# Point mutations in a minibinder against a Myxococcales truncated hemoglobin

The target was the group 1 truncated hemoglobin from Myxococcales bacterium.

Target sequence: MSQTIYDKYGFDAISTIVHDFYGRVLKCDVTAPYFKGYNMERIIKHQTEFLCMLLGGPAKYKGRELEMAHRNLAISEEAFDEVADLLDETLEDHGLTDDEREAVIGAVGATRGVIVRET

Starting binder sequence: MISLKSFLAFLAAKLRKNPTKESFKEGMKEFEEYRKKGIAYLEEAAKKYPDEAEEYKAELAWFKRRSDDYLQLFEDALDSGNYKGFLFIVRLLN

Computed backbone of the complex, before any changes:
């Protein structure tokens, strides 16, 4: 009953994917400048733990939140589109199925909130 | 208690309007104060609701670790001057 993406692939595979993904981000001219001066080891660890939780890992985060709607929606940018493409390519190269890739991309996108172009 | 996600999104939106060294220094201070309040809230909740203490302790550990990562992002931004990077990275991580 618990065949989550985390159960199928495990921590080590997910960690490898995140490391490979950020390696690609750092080589891409569109995305790399945003990370200049930042501790990539810590960013990769942060995202590995988050992705493991998102995909069904043992860590539980429930947050007892008093939510407020965000009001300053981000404008879609070429860099964010490229990040999404790099993630999808990385997942594919590591053997995730089309359905699994769609699920990961969807879960990651949902946690970023709604990005609406306000023009 | 406003969530970490919502608070950081609010703070990042403020910083986007005026991305200077001064605003980032103030933003980091605001985030540090929020972090202190969040820790205190979860510590008190674990005491007040013994039947849920293990859940609150797990949430506290997660909150400390995630919020510390964002404090590091503030430090990196102030050391490098790469304020656009901060705003972009927060959108990815948060």
């Amino acid at each position: 009953m618990s065949q989550t993406i985390y159960d199928k692939y495990g921590f080590d595979a997910i960690s490898t994917i995140v490391h490979d993904f950020y390696g690609r981000v750092l080589k891409c001219d569109v995305t790399a400048p945003y990370f200049k001066g930042y501790n990539m080891e810590r960013i990769i660890k942060h995202q590995t733990e988050f992705l493991c939780m998102l995909l069904g890992g043992p860590a539980k985060y429930k947050g007892r939140e008093l939510e407020m709607a965000h009001r300053n929606l981000a404008i879609s940018e070429e860099a964010f589109d490229e990040v999404a493409d790099l993630l999808d390519e990385t997942l594919e190269d590591h053997g995730l199925t089309d359905d699994e890739r769609e699920a990961v991309i969807g879960a990651v996108g949902a946690t970023r909130g709604v990005i609406v172009r306000e023009t | 208690m406003i969530s970490l996600k919502s608070f950081l999104a609010f703070l990042a939106a403020k910083l986007r309007k005026n991305p200077t060294k001064e605003s980032f220094k103030e933003g980091m201070k605001e985030f540090e104060e929020y972090r202190k309040k969040g820790i205190a809230y979860l510590e008190e909740a674990a005491k007040k609701y013994p039947d849920e203490a293990e859940e609150y302790k797990a949430e506290l550990a997660w909150f400390k670790r995630r919020s510390d990562d964002y404090l590091q992002l503030f430090e990196d931004a102030l050391d490098s001057g790469n304020y656009k990077g901060f705003l972009f990275i927060v959108r990815l991580l948060n």

All structures were modeled, and every effect on binding is a prediction drawn from them rather than a measurement.

## F to I at position 10

With F to I at position 10, the modeled complex seemed just as tightly bound as the starting design. Neither side chain made a steady target contact from this site in the binder's first helix, which probably explains the tolerance. The starting design remained the current lead.

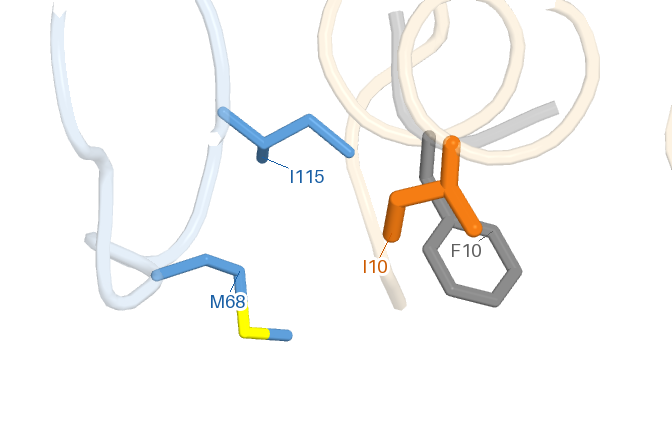
F to I at binder position 10 near target M68 and I115, with the old side chain in gray, the new one in orange and target residues in blue. Dashes in these pictures mark polar contacts in a single prediction; the text goes by what most predictions agree on, which may be fewer bonds.

## D to A at position 76

With D to A at position 76 installed, the mutant was predicted to be an equivalent binder. In the binder's third helix, D76 had rested against target Y38 and hydrogen bonded to the backbone of target N39. Alanine kept only the Y38 contact, suggesting that the hydrogen bond contributed little. The mutation was not retained.

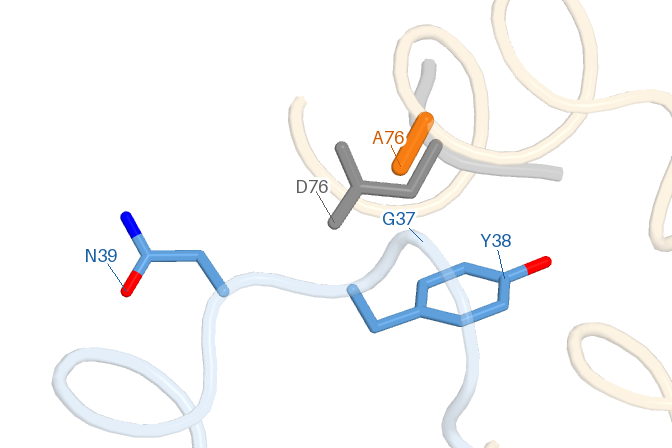
D to A at binder position 76, with target G37, Y38 and N39.

## D to S at position 68

The D to S mutant at position 68 was predicted to bind about as tightly as the current lead. Its salt bridge from the third helix to target R42 became a hydrogen bond to the same residue. A neutral polar group apparently sufficed, perhaps because binder D69 still offered R42 a negative charge. The lead was unchanged.

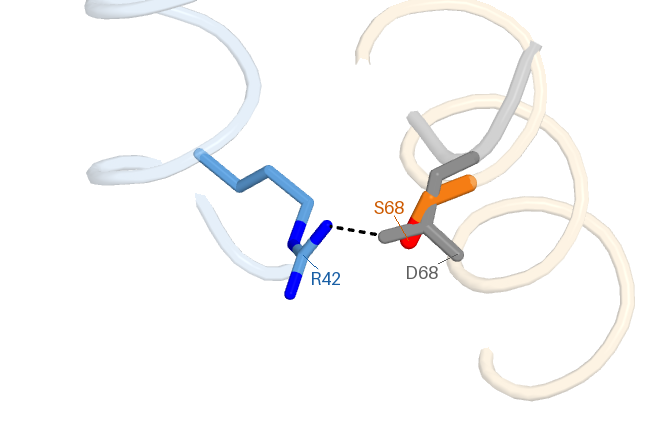
D to S at binder position 68, with target R42.

## D to N at position 69

Modeling D to N at position 69 suggested unchanged binding. The neutral amide gave up the salt bridge to target R42 but still hydrogen bonded to and lay against target H46. Elsewhere, binder A77 and S80 reached target Y38 and G37, respectively. Binder E59 lost its hydrogen bond to the target R64 backbone, while binder R66 lost a hydrogen bond, and binder Y70 its packing, with target H46. These shifts may have offset one another, and D69 was kept.

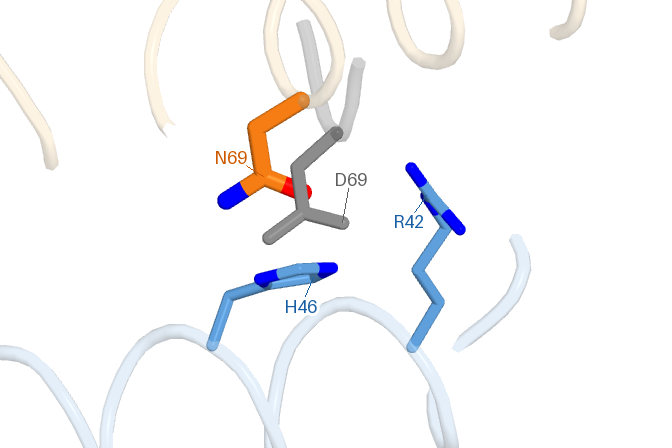
D to N at binder position 69, with target R42 and H46.

## I to M at position 2

I to M at position 2 registered as probably neutral for predicted affinity. In the binder's N-terminal loop, I2 had touched target M68, whereas methionine found no steady partner. This peripheral contact appeared dispensable, and the mutation was not carried forward.

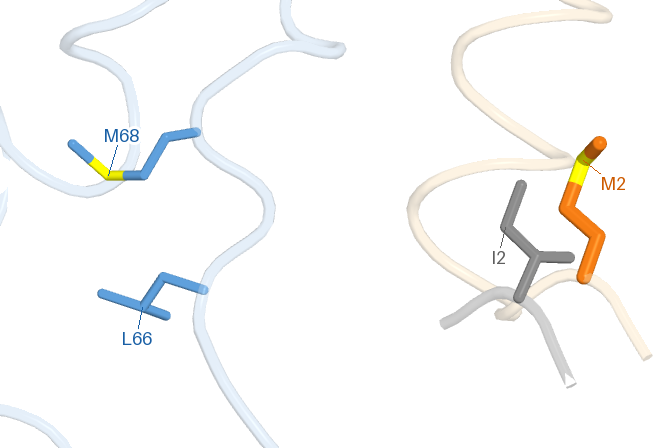
I to M at binder position 2, with target L66 and M68.

## F to L at position 88

With F to L at position 88, the modeled complex seemed more tightly bound. From the binder's fourth helix, F88 had occupied a hydrophobic patch formed by target Y34, F35, A79, F80 and V83. Leucine reached all of these except V83 in this model.

Binder R16 also gained a salt bridge to target E77, binder D69 settled against target R42, and binder K84 met target Y34. Binder K5 lost its hydrogen bond to the target T111 backbone, and binder W62 left target Y61. The smaller, still nonpolar side chain may have let the helix seat more comfortably. This mutant became the current lead.

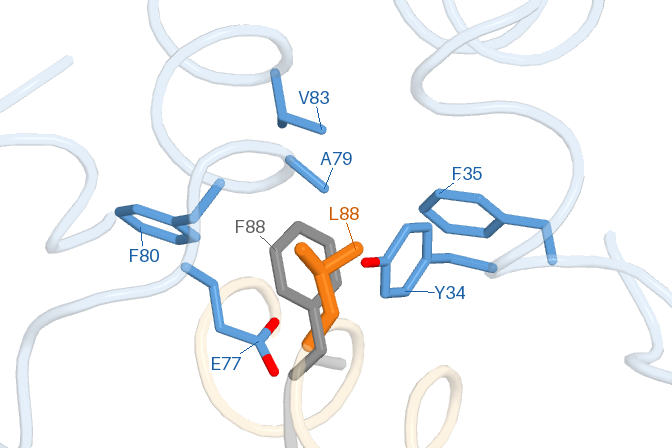
F to L at binder position 88, with target Y34, F35, E77, A79, F80 and V83.

## L to M at position 93

With L to M at position 93 installed, the mutant was predicted to be an inferior binder. At the end of the fourth helix, L93 nestled among target I43, H46 and Q47, and its backbone hydrogen bonded to H46. Methionine preserved all of this, although binder Y70 lost a hydrogen bond to target H46. The contacts explained little, but an unbranched, flexible chain may have fitted less snugly. L93 was kept.

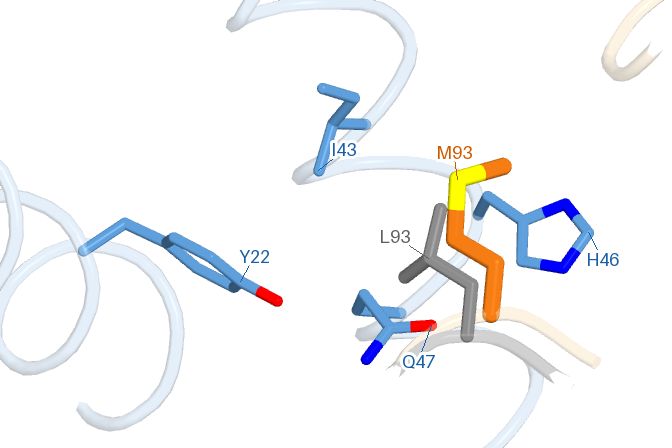
L to M at binder position 93, with target Y22, I43, H46 and Q47.

## L to Y at position 93

The L to Y mutant at position 93 was predicted to bind less tightly than the current lead. Tyrosine still touched target I43, H46 and Q47, but the backbone hydrogen bond to H46 disappeared. Binder Y70 also lost contact with target H46, and binder D69 no longer lay against target R42, although binder W62 regained target Y61. The ring probably crowded a site better shaped for leucine, and the lead stood.

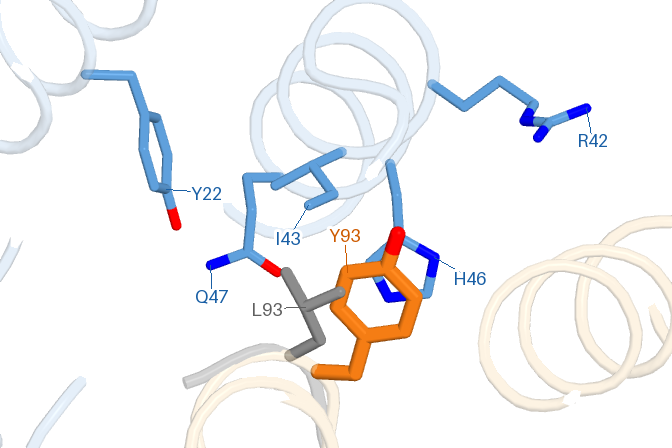
L to Y at binder position 93, with target Y22, R42, I43, H46 and Q47.

## L to R at position 92

Modeling L to R at position 92 suggested much poorer binding. In the fourth helix, L92 sat against target F35, F80 and V83, with a backbone hydrogen bond to target Q47. The mutant could not be placed reliably on the target, so its contacts were unknown. A long, charged side chain was presumably ill suited to such nonpolar surroundings. The mutation was discarded.

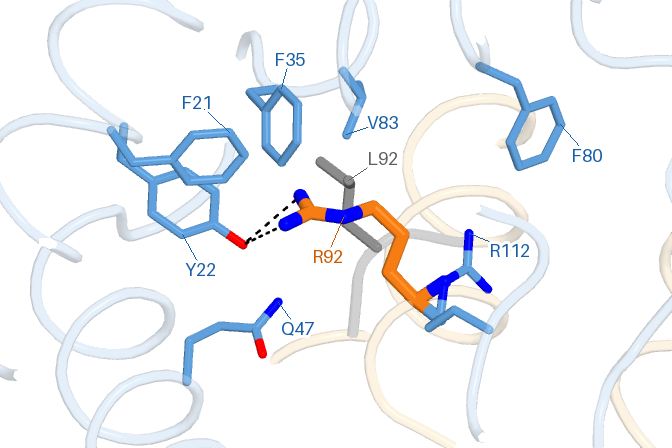
L to R at binder position 92, with target F21, Y22, F35, Q47, F80, V83 and R112.

## L to I at position 93

L to I at position 93 registered as a possible loss of predicted affinity. Isoleucine kept the backbone hydrogen bond and packing with target H46 but no longer reached target I43 or Q47, and binder L88 lost target F35. Because the two side chains are isomers, the result pointed to shape: branching nearer the backbone probably left part of the site unfilled. The lead was unchanged.

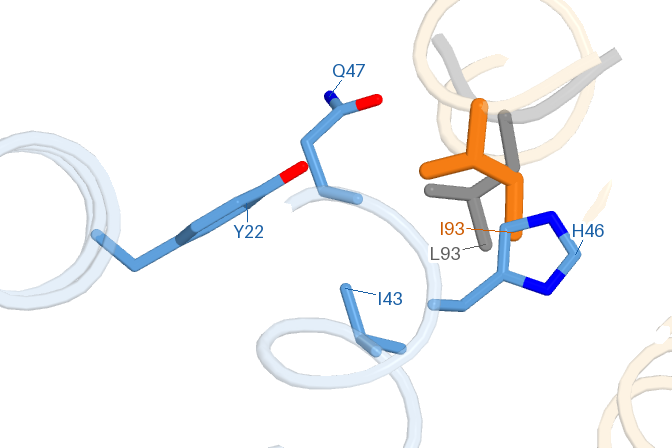
L to I at binder position 93, with target Y22, I43, H46 and Q47.

## R to F at position 66

With R to F at position 66, the modeled complex seemed more tightly bound. From the third helix, R66 had formed a salt bridge with target E49 and a hydrogen bond with target H46, while lying along H46 and F50. Phenylalanine gave up both polar interactions, kept the packing and extended it to target M53. This largely aromatic and nonpolar surface apparently suited a ring better than a charge that is costly to remove from water. The mutant, carrying L88 and F66, became the current lead.

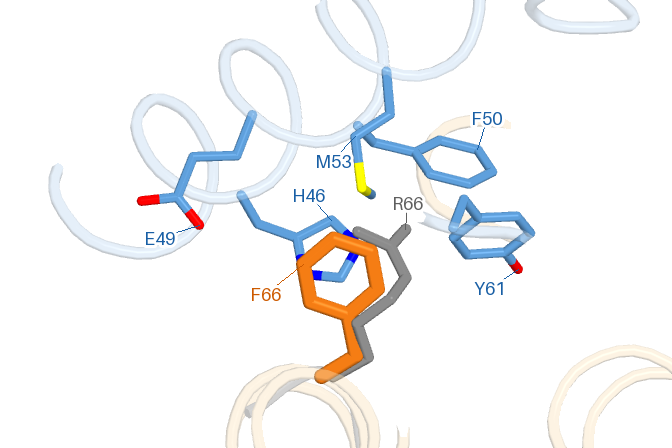
R to F at binder position 66, with target H46, E49, F50, M53 and Y61.

## D to N at position 76

With D to N at position 76 installed, the mutant was expected to be an equivalent binder. Like alanine, asparagine stayed against target Y38 without the hydrogen bond to the target N39 backbone. Binder W62 gained contact with target M53, and binder Q72 hydrogen bonded to target R42. Both substitutions suggested that the charge at position 76 was dispensable, but D76 remained in the lead.

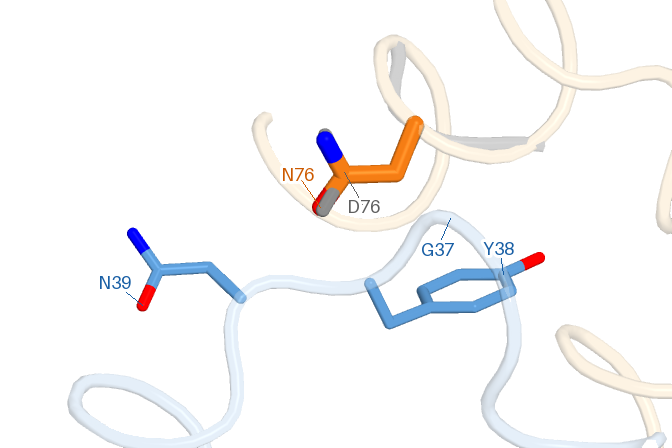
D to N at binder position 76, with target G37, Y38 and N39.

## L to N at position 92

The L to N mutant at position 92 was predicted to bind far less tightly than the current lead. Asparagine retained the backbone hydrogen bond to target Q47 and the contact with target F80, but lost target F35 and V83. New contacts from binder S3 to target E65 and from binder K5 to target T111 did not compensate. Together with the arginine result, this suggested that the pocket disfavored polar side chains whether charged or neutral. L92 was kept.

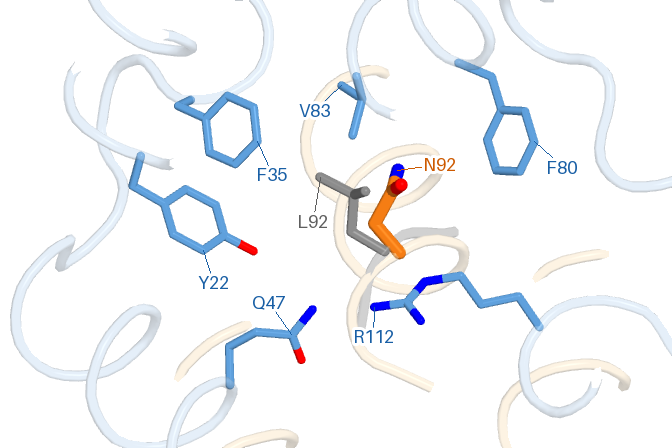
L to N at binder position 92, with target Y22, F35, Q47, F80, V83 and R112.

## L to W at position 93

Modeling L to W at position 93 suggested poorer binding. Tryptophan touched target I43 and H46 but lost target Q47 and the backbone hydrogen bond. The third helix also lost the salt bridge from binder D68 to target R42, the hydrogen bond from binder Y70 to target H46, and the contact of binder L73 with target I43. As with tyrosine, excess bulk probably disturbed the neighboring interactions. The mutation was not retained.

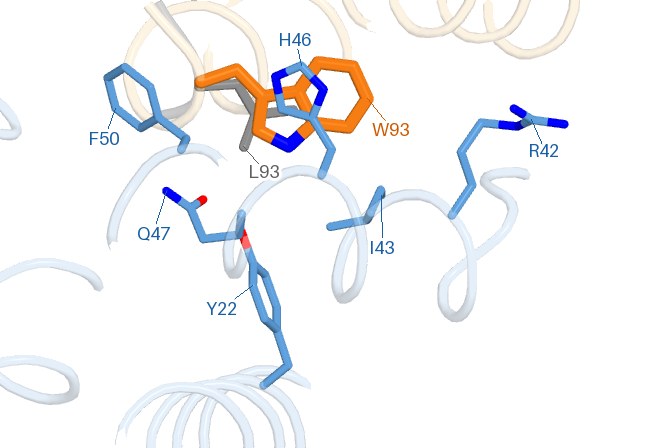
L to W at binder position 93, with target Y22, R42, I43, H46, Q47 and F50.

## L to A at position 93

L to A at position 93 registered as a possible drop in predicted affinity. Alanine kept the backbone hydrogen bond to target H46 but none of leucine's side-chain packing. Binder L88 lost target A79, while binder W62 gained target M53. A methyl group probably underfilled the site, so smaller, larger and similarly sized replacements had all fallen short of leucine. The lead stood.

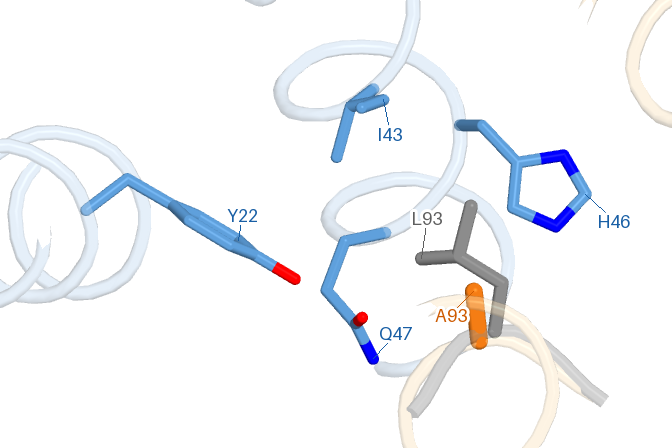
L to A at binder position 93, with target Y22, I43, H46 and Q47.

## E to D at position 52

With E to D at position 52, the modeled complex seemed just as tightly bound. This binder loop residue had formed a salt bridge with target R64 in the starting design but had no steady target contact in the current lead, and aspartate had none either. Binder W62 again met target M53, without evident benefit. E52 was kept.

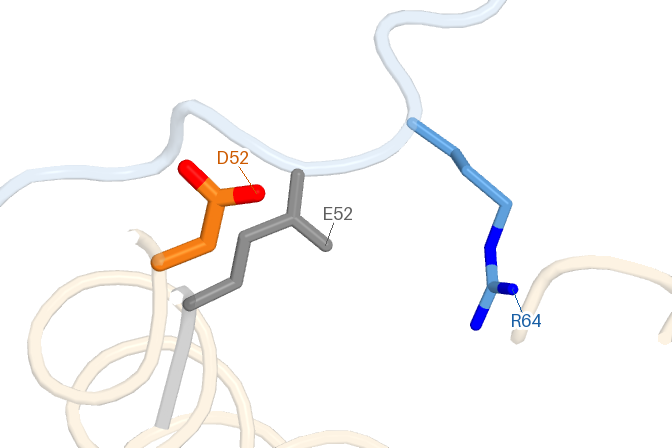
E to D at binder position 52, with target R64.

## R to L at position 91

With R to L at position 91 installed, the mutant was predicted to be an equivalent binder. In the fourth helix, R91 had hydrogen bonded to the target I75 backbone and leaned on target F80, whereas leucine made nonpolar contacts with both residues. Binder W62 gained target M53, but binder R16 lost its salt bridge to target E77 and binder L88 lost target A79. The exchange appeared roughly even, and the mutation was not carried forward.

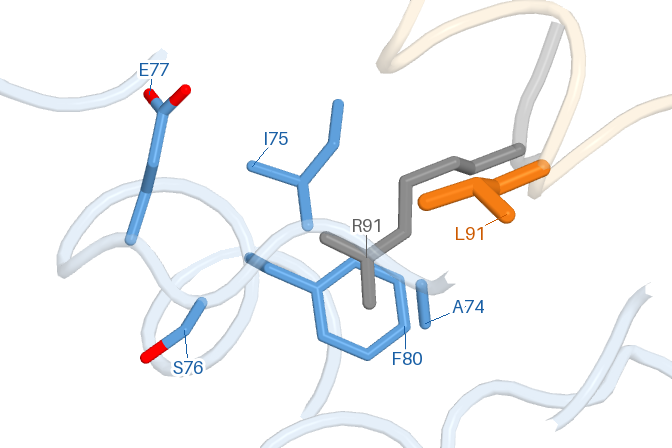
R to L at binder position 91, with target A74, I75, S76, E77 and F80.

## K to P at position 5

The K to P mutant at position 5 was predicted to bind more tightly than the current lead. K5, near the start of the first helix, had no steady target contact in that design. Proline tucked against target Y61, G63 and R64, and the backbone of binder N94 gained a hydrogen bond to target R71. Proline is often tolerated in a helix's first turn, and its compact, rigid ring may have given this stretch of the target a firm surface to rest on. The mutant became the current lead.

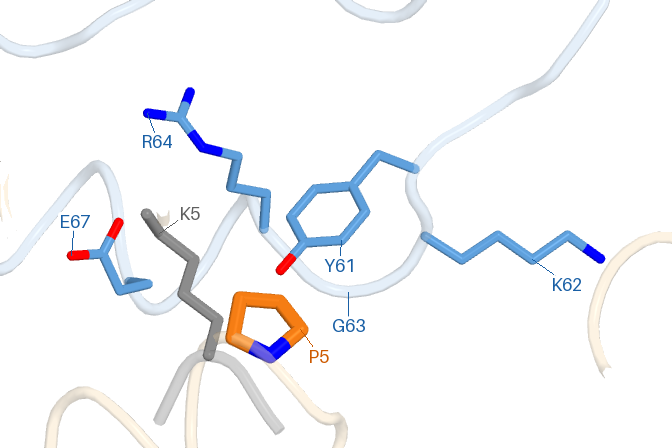
K to P at binder position 5, with target Y61, K62, G63, R64 and E67.

## L to F at position 88

Modeling L to F at position 88, a return to the starting residue, suggested poorer binding. In this background both side chains contacted target Y34, F35, A79, F80 and V83. Binder R91 gained contact with target L73, while binder N94 lost its backbone hydrogen bond to target R71. The partners of position 88 did not explain the difference, but leucine had now been favored in two backgrounds, consistent with a better steric fit. L88 was kept.

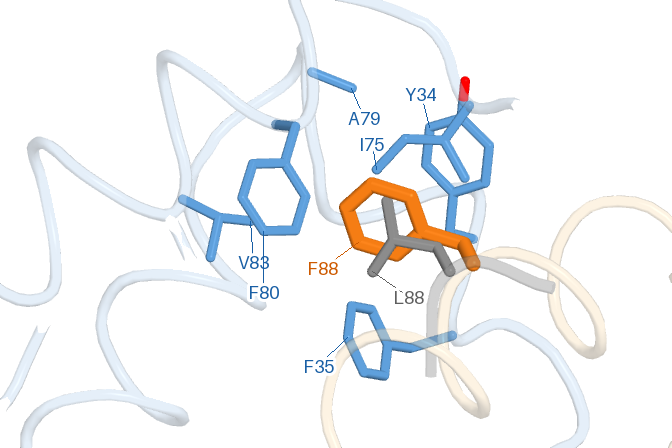
L to F at binder position 88, with target Y34, F35, I75, A79, F80 and V83.

## Final design

The best design combined F to L at position 88, R to F at position 66 and K to P at position 5. Its interface was modeled with confidence, and it was predicted to bind far better than the starting design.

Final binder sequence: MISLPSFLAFLAAKLRKNPTKESFKEGMKEFEEYRKKGIAYLEEAAKKYPDEAEEYKAELAWFKRFSDDYLQLFEDALDSGNYKGFLLIVRLLN

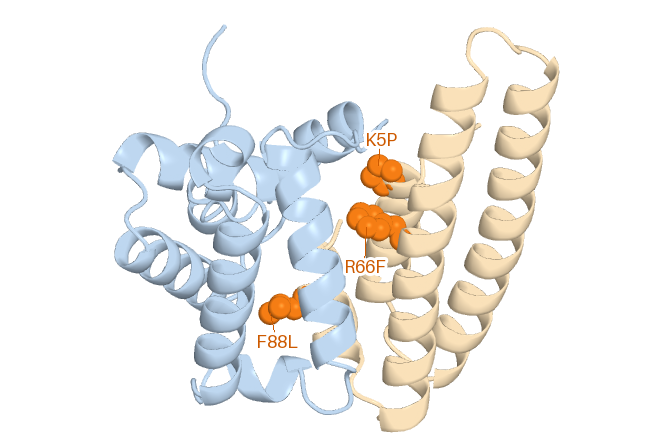
The whole final complex, with the target in pale blue, the binder in pale orange and the side chains that differ from the start as orange spheres.

## What the predictions favored for this target

The predictions favored closely fitted nonpolar side chains on the binder's fourth helix. Leucine was preferred to phenylalanine at position 88, against target Y34, F35, A79, F80 and V83. Leucine at position 92 met target F35, F80 and V83, and leucine at position 93 outperformed every tested alternative against target I43, H46 and Q47. Elsewhere, the models favored phenylalanine over arginine at binder position 66, facing target H46, F50 and M53, and proline over lysine at position 5, facing target Y61, G63 and R64.

Polar contacts from binder positions 68, 69, 76 and 91 could be altered singly with little predicted effect, as could the residues at positions 2, 10 and 52. Other contacts, including those of binder W62, Y70, L73, N82 and I89, were not tested by mutation. The changes to avoid, according to the predictions, were polar or charged residues at position 92 above all, followed by changes of size or branching at position 93 and the bulkier phenylalanine at position 88.